# Side-chain changes in a minibinder against an archaeal Roadblock/LAMTOR2 domain protein

The surface covered by the binder combined a largely nonpolar helical face with a neighbouring polar, charged loop. It belonged to an archaeal Roadblock/LAMTOR2 domain-containing protein, and the binder was a 68-residue minibinder. Nothing was tested in the laboratory: all structures and effects on binding came from computation.

Target sequence: MMHMKALKEKLVTALEEMEASDPDIEASAVIRKDGLALASAIKHGDEGLIAAMSAAIYNIGSRAIKELSLGNIQRIMVNGKAGIIVMMGLDDKHILSVVTRPDSNMGLIITELTTTKEKLSKIL

Starting binder sequence: SEEEDRESIRAMELAPVKLAKAGLSRETLRVIAEANLRSTFPDLTDEEVEREASEILAEARRILRREQ

Co-folded model of the target and the binder:
Amino acid sequence: MMHMKALKEKLVTALEEMEASDPDIEASAVIRKDGLALASAIKHGDEGLIAAMSAAIYNIGSRAIKELSLGNIQRIMVNGKAGIIVMMGLDDKHILSVVTRPDSNMGLIITELTTTKEKLSKIL
Amino acid sequence: SEEEDRESIRAMELAPVKLAKAGLSRETLRVIAEANLRSTFPDLTDEEVEREASEILAEARRILRREQ
């Protein structure tokens, strides 16, 4: 098992690379499904609140998909007037959550998230 | 592991503190705590989830009182 400090540094680096390649992504975090933020790249915002809200939304959404027999959850998108939160599962214990500009191209965002998920999954 | 389980429970106790400060109702906090427990510990029975959620929310209330 990787040392926690080294793990966090690798996760933060991957998040920063994603944000650098797509400036519409304004914040990102790797979150445990129990509500703990493992790593984040957030210039503005409350890491703890983002983690708690993302885990809550994702866990309820995942249960909804399961209870309605809709297969495996793929992602959740919550659109606000000032931004969009996109959440995607990384593995059975972890979530990638990003906050984007409201006018972001979602096809490009999802592509970027999918690429970053692959990097993060190898670190985790 | 038992250490990972303890860390997860601590995380689940802090989440409702933050969510309560953000204005979520006690009923919503319980729904969330139960969802987080089921996601984190998928083998728990419904009775175990209800009991653990009550304990988590009780601890969150104690933390909120200390911060006032």
């Amino acid at each position: 098992m990787m040392h926690m400090k080294a793990l966090k540094e690798k996760l933060v680096t991957a998040l920063e690379e994603m944000e650098a390649s797509d400036p519409d992504i304004e914040a990102s975090a790797v979150i445990r499904k129990d509500g703990l933020a493992l790593a984040s790249a957030i210039k503005h915002g409350d890491e703890g609140l983002i983690a708690a809200m993302s885990a809550a939304i994702y866990n309820i959404g995942s249960r909804a998909i399961k209870e309605l027999s809709l297969g495996n959850i793929q992602r959740i998108m919550v659109n606000g007037k000032a931004g969009i939160i996109v959440m995607m599962g990384l593995d059975d214990k972890h979530i990638l959550s990003v906050v984007t500009r409201p006018d972001s191209n979602m096809g490009l965002i999802i592509t970027e998230l999918t690429t970053t998920k692959e990097k993060l999954s190898k670190i985790l | 592991s038992e250490e990972e389980d303890r860390e997860s429970i601590r995380a689940m106790e802090l989440a409702p503190v933050k969510l309560a400060k953000a204005g979520l109702s006690r009923e919503t906090l319980r729904v969330i705590a139960e969802a987080n427990l089921r996601s984190t510990f998928p083998d728990l029975t419904d009775e175990e989830v209800e009991r653990e959620a009550s304990e988590i929310l009780a601890e969150a209330r104690r933390i909120l009182r200390r911060e006032q």

The target's helical face included Gly48, Ala52, Met53, Ala56, Asn59, Ile60 and Arg63, and its loop included Lys33 and Asp34. Each candidate carried two changes to the binder and was compared with the current lead, initially the starting design.

## 1. Leu19→Ala and Leu24→Asp

Leu19, in the binder's first helix, packed against target Ala52 and Met53, while loop residue Leu24 also touched Met53. Predicted binding was reduced, and the candidate could not be placed reliably on the target. Shortening one leucine and replacing the other with a charge probably stripped nonpolar cover from Met53.

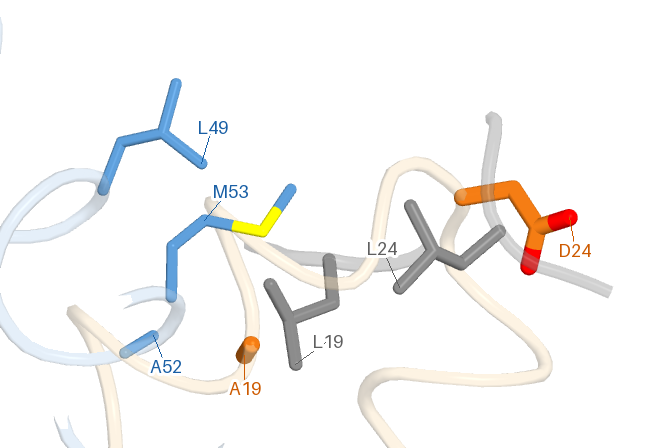
Leu19→Ala and Leu24→Asp are overlaid on the earlier pose near target Ala52 and Met53, with old side chains gray, new ones orange and target residues blue. The close-ups each come from a single predicted structure, whose polar contacts are dashed; the text goes by what most predictions agree on, which may be fewer bonds.

## 2. Ser8→Thr and Asn36→Arg

Ser8 in helix 1 hydrogen-bonded to target Asp34, and Asn36 in helix 2 to target Asn59. The predicted effect was negative. No dependable pose emerged, but either threonine's branching or arginine's charge, close to target Lys33, may have disturbed these polar contacts.

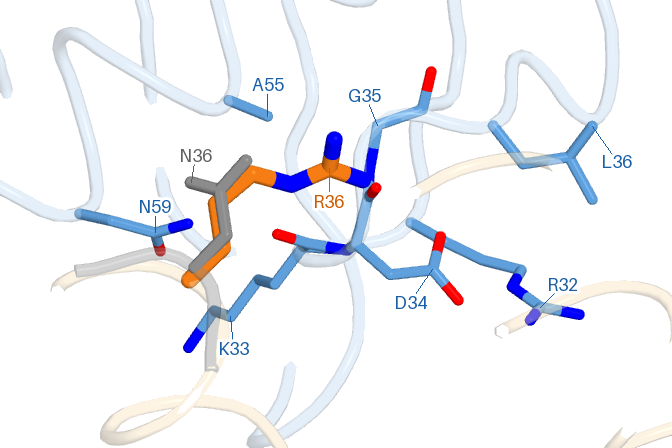
Asn36→Arg is overlaid on the earlier pose near target Lys33, Asp34 and Asn59.

## 3. Lys18→Tyr and Thr40→Leu

Lys18 in helix 1 lay against target Gly48, and Thr40 in helix 2 grazed target Lys33 and Asp34. The candidate was inferior by the computed score, and its binding mode was unresolved. Tyrosine removed a positive charge near target Asp46, while leucine offered the polar loop no side-chain hydrogen bond; either could have mattered.

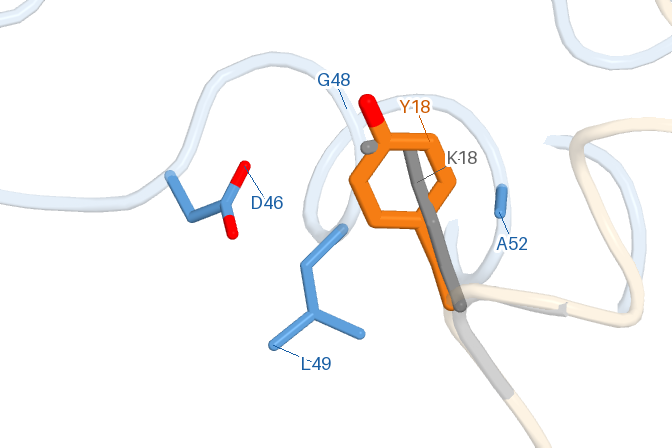
Lys18→Tyr is shown near target Asp46, Gly48 and Leu49.

## 4. Ala11→Trp and Met12→Lys

Both original residues sat in helix 1, against target Asp34. The pair was predicted to destabilize the complex and gave no trustworthy pose. Tryptophan may have crowded the loop, and lysine, despite complementing aspartate's charge, may have packed less well than methionine.

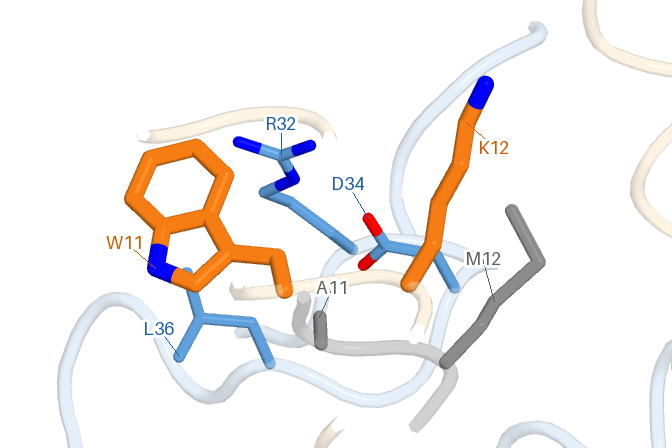
Ala11→Trp and Met12→Lys are shown with target Arg32, Asp34 and Leu36.

## 5. Ser8→Pro and Ser39→Asn

Ser8 hydrogen-bonded to target Asp34, and Ser39 in helix 2 to target Asn59. Predicted binding was reduced, with the binder's placement uncertain. Proline lacks serine's hydroxyl and can distort a helix, which offered one explanation, although asparagine's contribution was not isolated.

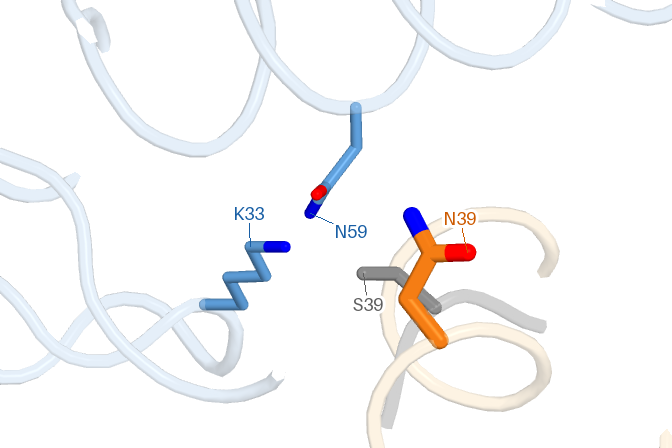
Ser39→Asn is shown beside target Lys33 and Asn59.

## 6. Asn36→Ser and Thr40→Asn

In helix 2, Asn36 hydrogen-bonded to target Asn59, while Thr40 only brushed the target loop. The predicted effect was positive, and this candidate became the current lead.

Asn40 hydrogen-bonded to the backbone of target Lys33 and packed against Lys33 and Asp34. Ser36 made only glancing contacts, and binder Leu24 loosened from target Met53. The new amide's grip on the loop plausibly outweighed these losses.

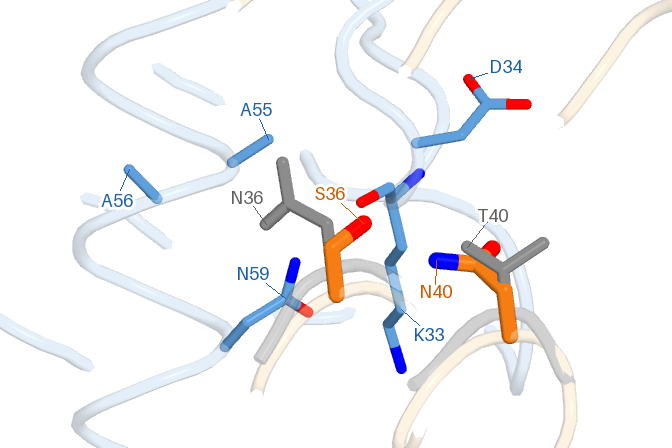
Asn36→Ser and Thr40→Asn are shown with target Lys33, Asp34 and Asn59.

## 7. Ala11→Lys and Arg38→Glu

Ala11 rested on target Asp34, and Arg38 in helix 2 packed against target Arg63 despite their like charges. The predicted effect was strongly negative, and no reliable pose remained. Both changes offered opposite charges to the target, but lysine may have lacked room, or glutamate may have sacrificed useful packing.

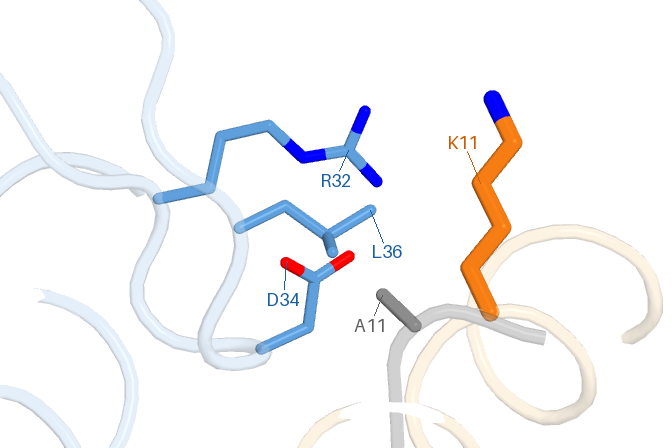
Ala11→Lys is shown near target Arg32, Asp34 and Leu36.

## 8. Leu24→Ile and Ser39→Val

Leu24 now had only marginal contact with target Met53, while Ser39 hydrogen-bonded to target Asn59. Predicted binding was improved, and both changes were carried forward.

Ile24 restored packing on Met53. Val39 gave up the hydrogen bond but lay against target Lys33 and Asn59. Better nonpolar contact at either site could have explained the gain, since even polar side chains offer carbon surfaces to pack on.

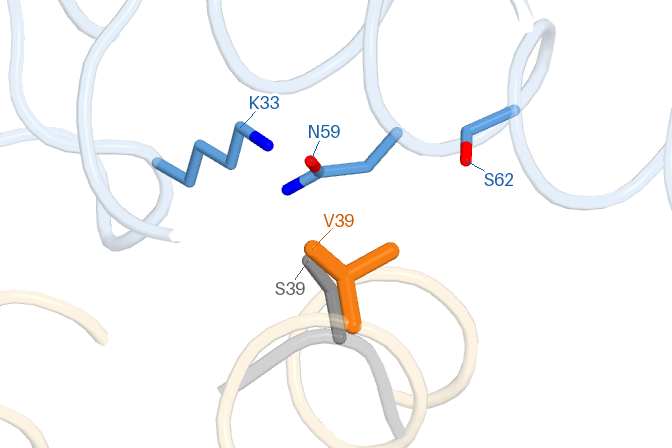
Ser39→Val is shown with target Lys33, Asn59 and Ser62.

## 9. Pro16→Met and Ile32→Ala

Pro16 in helix 1 had no persistent target contact, whereas Ile32 in helix 2 packed on target Ala56. This candidate was far superior by the computed score and became the current lead.

Met16 made no lasting contact either, and Ala32 just grazed target Ala56 and Ile60, but binder Val31 gained packing on Ile60. Removing proline may have steadied helix 1, or the smaller alanine may have let helix 2 settle closer; the two effects were not separated.

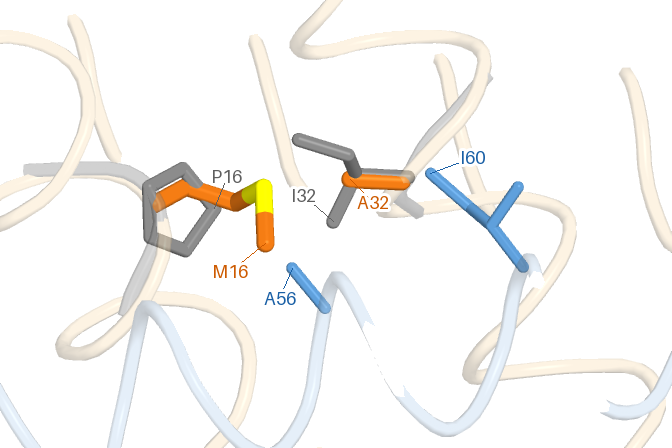
Ile32→Ala and Pro16→Met are shown with target Ala56 and Ile60.

## 10. Ser8→Asp and Ala35→Arg

Ser8 hydrogen-bonded to target Asp34, and Ala35 in helix 2 packed on target Asn59 and Ile60. The changes were predicted to destabilize the complex greatly, and no credible pose was found. Aspartate probably repelled Asp34, while arginine brought bulk and positive charge near target Arg63.

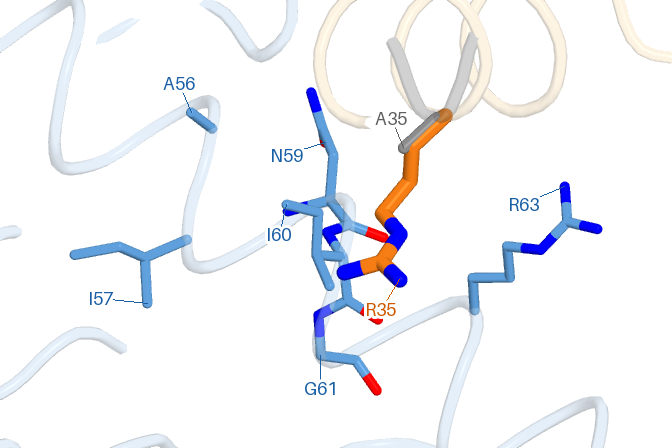
Ala35→Arg is overlaid on the earlier pose near target Asn59, Ile60 and Arg63.

## 11. Val17→Ala and Glu55→Arg

Neither Val17 in helix 1 nor Glu55 in helix 3 touched the target consistently. Predicted binding was essentially unchanged, so the current lead was kept. The replacements also stayed clear of the interface, which likely explained their neutrality.

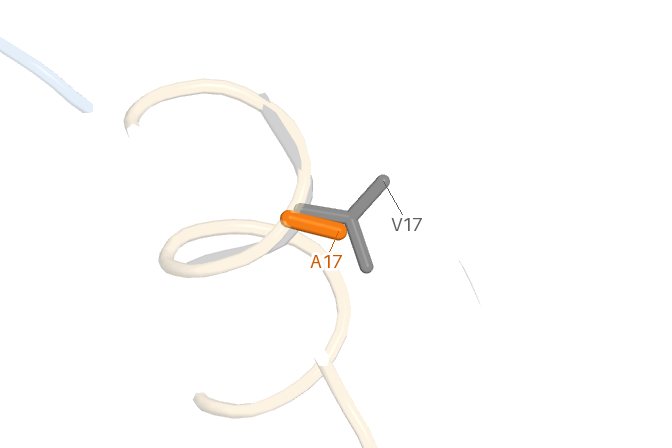
Val17→Ala is shown with no target residue near enough to draw.

## 12. Lys18→Gln and Ala35→Met

Lys18 by now formed a salt bridge with target Asp46 and packed on target Gly48; Ala35 rested on target Asn59 and Ile60. Predicted binding was sharply reduced.

Gln18 touched target Gly48 and Ala52 but could not form the salt bridge. Met35 extended to target Arg63, which lost its packing with binder Arg38. The missing charge pair, crowding by methionine, or both were probably responsible.

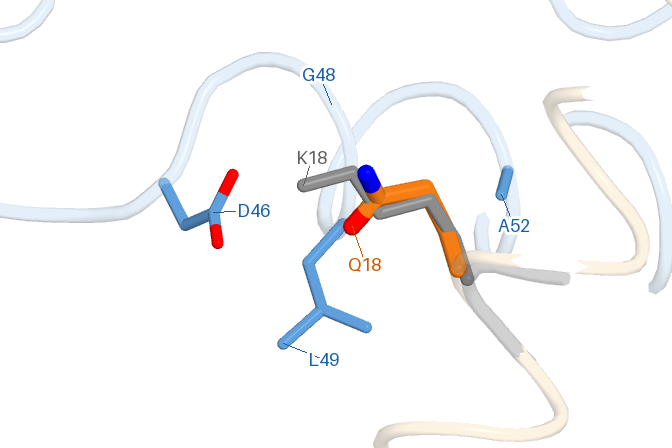
Lys18→Gln is shown with target Asp46, Gly48 and Ala52.

## 13. Val17→Ala and Arg66→Glu

Val17 and the helix 3 residue Arg66 both lacked stable target contacts. The predicted effect was neutral, and neither change was retained. The new residues likewise remained off the interface, and added packing of binder Lys18 on target Leu49 and Ala52 brought no evident benefit.

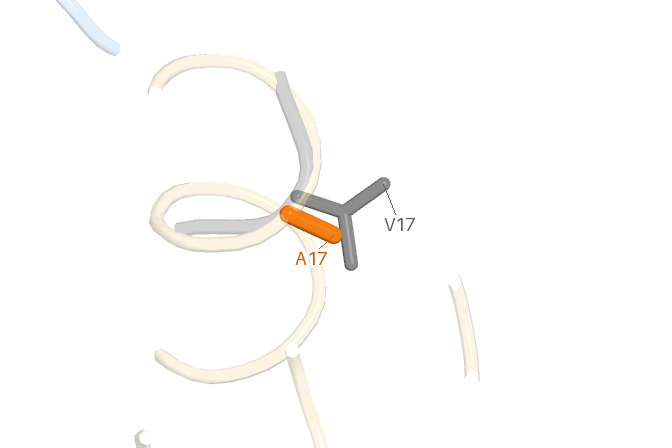
Val17→Ala is shown without target residues, none being close enough.

## 14. Ala15→Val and Leu19→Trp

In helix 1, Ala15 packed on target Ala52, and Leu19 on target Ala52 and Met53. The candidate was far inferior by the computed score.

Val15 kept its contact, while Trp19 hydrogen-bonded to the Ala52 backbone and spread over target Met53, Ala56, Ile57 and Ile60. Despite further gains elsewhere, binder Lys18 lost its salt bridge, and binder Ile24 and Val31 lost their packing. The added bulk seemingly displaced better contacts than it created.

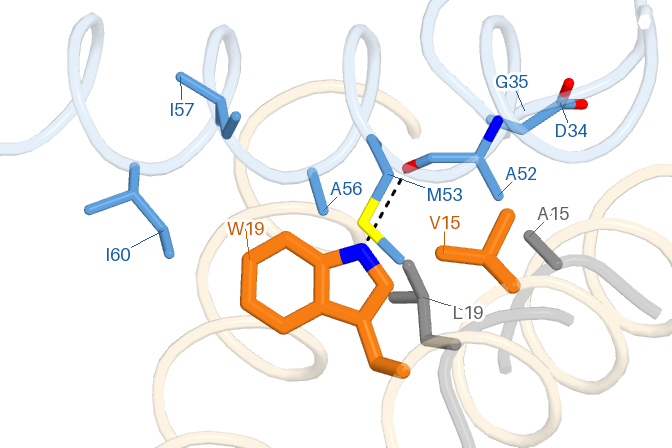
Leu19→Trp and Ala15→Val are shown with target Ala52, Met53, Ala56 and Ile60.

## 15. Ser8→Tyr and Ala35→Val

Ser8 supplied a hydrogen bond to target Asp34, and Ala35 sat against target Asn59 and Ile60. A large negative effect was predicted, with no well-defined pose. Both replacements were larger, suggesting that at least one site had little spare room.

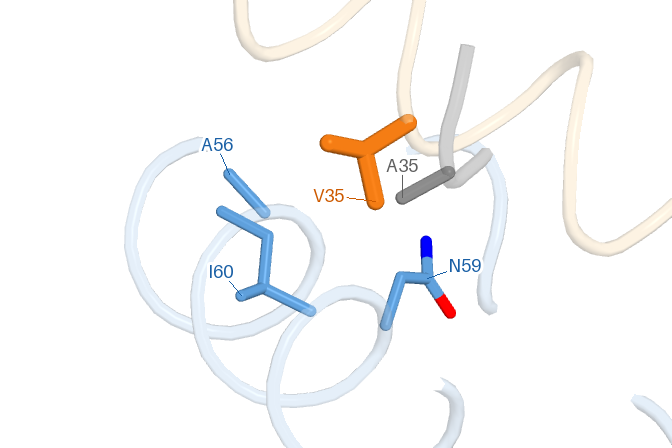
Ala35→Val is shown beside target Ala56, Asn59 and Ile60.

## 16. Ala11→Gln and Ala35→Pro

Ala11 contacted target Asp34, and Ala35 contacted target Asn59 and Ile60. Predicted binding was greatly reduced.

Gln11 additionally reached target Leu36, Pro35 reached target Arg63, and binder Ser36 gained a hydrogen bond to Asn59. However, the binder lost Lys18's salt bridge and Val31's packing on Ile60. Proline may have distorted helix 2, or glutamine may have shifted helix 1.

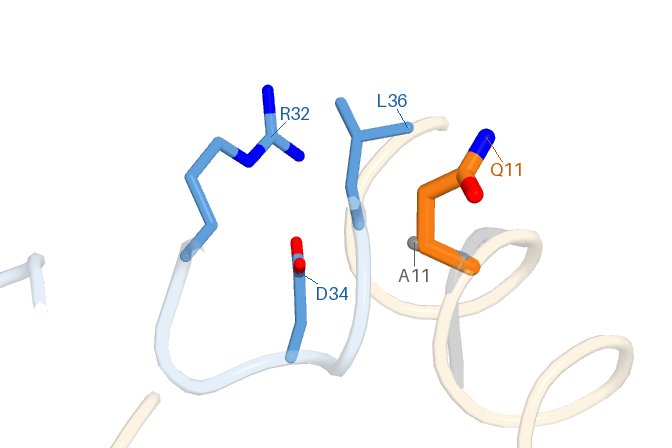
Ala11→Gln is shown with target Arg32, Asp34 and Leu36.

## 17. Ser36→Phe and Val39→Ala

Ser36 skimmed target Lys33, Asp34 and Asn59, while Val39 packed on Lys33 and Asn59. Predicted binding was about the same, and the current lead stood.

Phe36 packed on target Asp34, Ala55 and Ala56, and binder Leu19 gained contact with Ala56, but Ala39 kept only Asn59. Gains and losses may have cancelled; position 36 evidently had room for a ring in this combination.

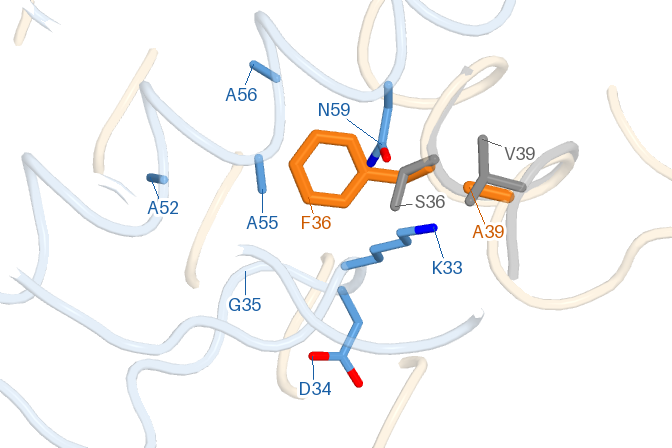
Ser36→Phe and Val39→Ala are shown with target Lys33, Asp34, Ala55, Ala56 and Asn59.

## 18. Ala35→Tyr and Asn40→Arg

Ala35 packed on target Asn59 and Ile60, and Asn40 hydrogen-bonded to the backbone of target Lys33. The pair was predicted to destabilize the complex severely, leaving its geometry undetermined. Tyrosine probably overfilled the alanine's site, and arginine may have been too long to reproduce the backbone bond.

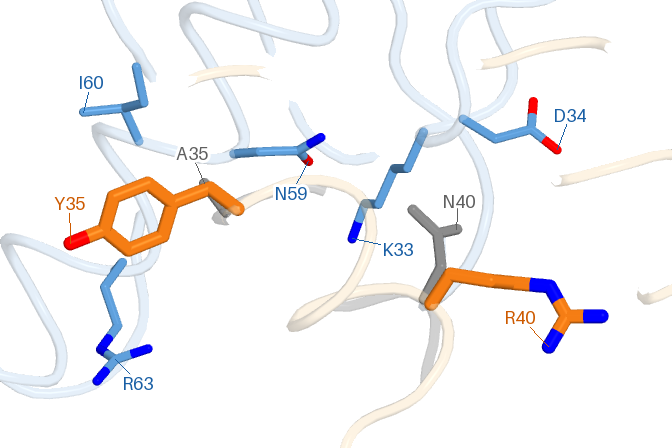
Ala35→Tyr and Asn40→Arg are shown with target Lys33, Asp34, Asn59 and Ile60.

## 19. Glu7→Ser and Asn40→Lys

Glu7 in helix 1 lightly touched target Arg32, while Asn40 held the target loop at Lys33 and Asp34. The predicted effect was strongly negative, and the binder could not be positioned with confidence. Losing the amide's hydrogen bond seemed the likelier cause, though removing a negative charge near Arg32 may have contributed.

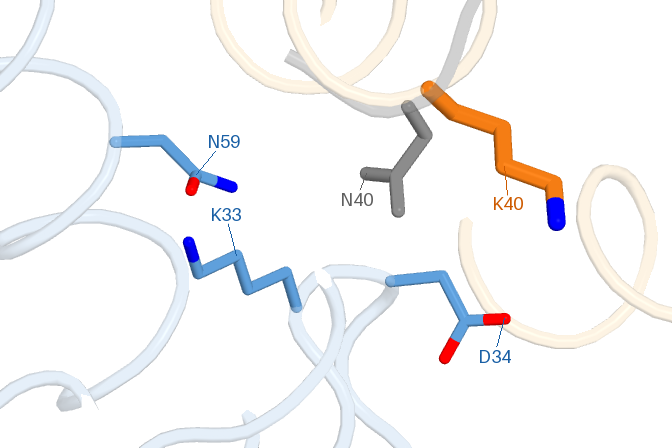
Asn40→Lys is shown near target Lys33, Asp34 and Asn59.

## Final design and the target's preferences

Candidate 9 was the best overall, with a confidently modelled interface and predicted binding far above that of the starting design. It carried Pro16→Met, Leu24→Ile, Ile32→Ala, Asn36→Ser, Ser39→Val and Thr40→Asn.

Final binder sequence: SEEEDRESIRAMELAMVKLAKAGISRETLRVAAEASLRVNFPDLTDEEVEREASEILAEARRILRREQ

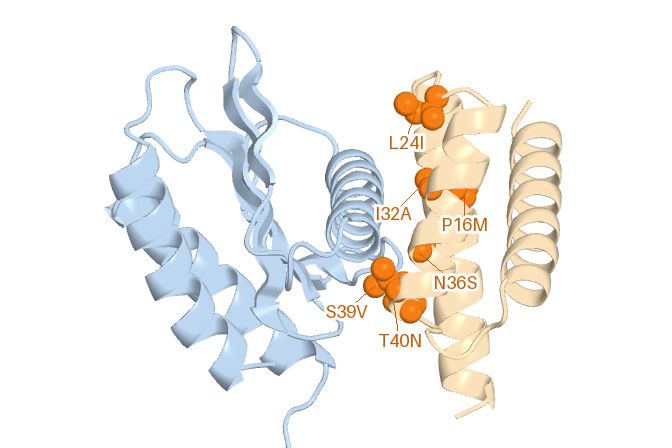
The final complex is shown with the target pale blue, the binder pale orange and side chains that differ from the start as orange spheres.

Because changes came in pairs, preferences at single positions remained inferences. At the target's Lys33–Asp34 loop, the predictions favored compact polar binder residues, Ser8 and Asn40, for hydrogen bonding. These were supported by packing from Ala11 and Val39, and by Met12, which also bonded backbone to backbone with Asp34.

On the target's helical face, the predictions favored small to medium nonpolar binder residues: Ala15, Leu19 and Ile24 over Ala52 and Met53, and Val31 and Ala35 against Ile60, with a small Ala32 alongside. At the edges, they favored keeping binder Lys18 paired with target Asp46 and binder Arg38 packed on target Arg63. Binder positions 17, 55 and 66 appeared tolerant, and position 36 accommodated serine or phenylalanine.

The predictions argued against proline within the contacting helices, anything larger than alanine at binder positions 11 and 35, replacing Ser8 or Asn40, and bulk or charge that displaced existing packing.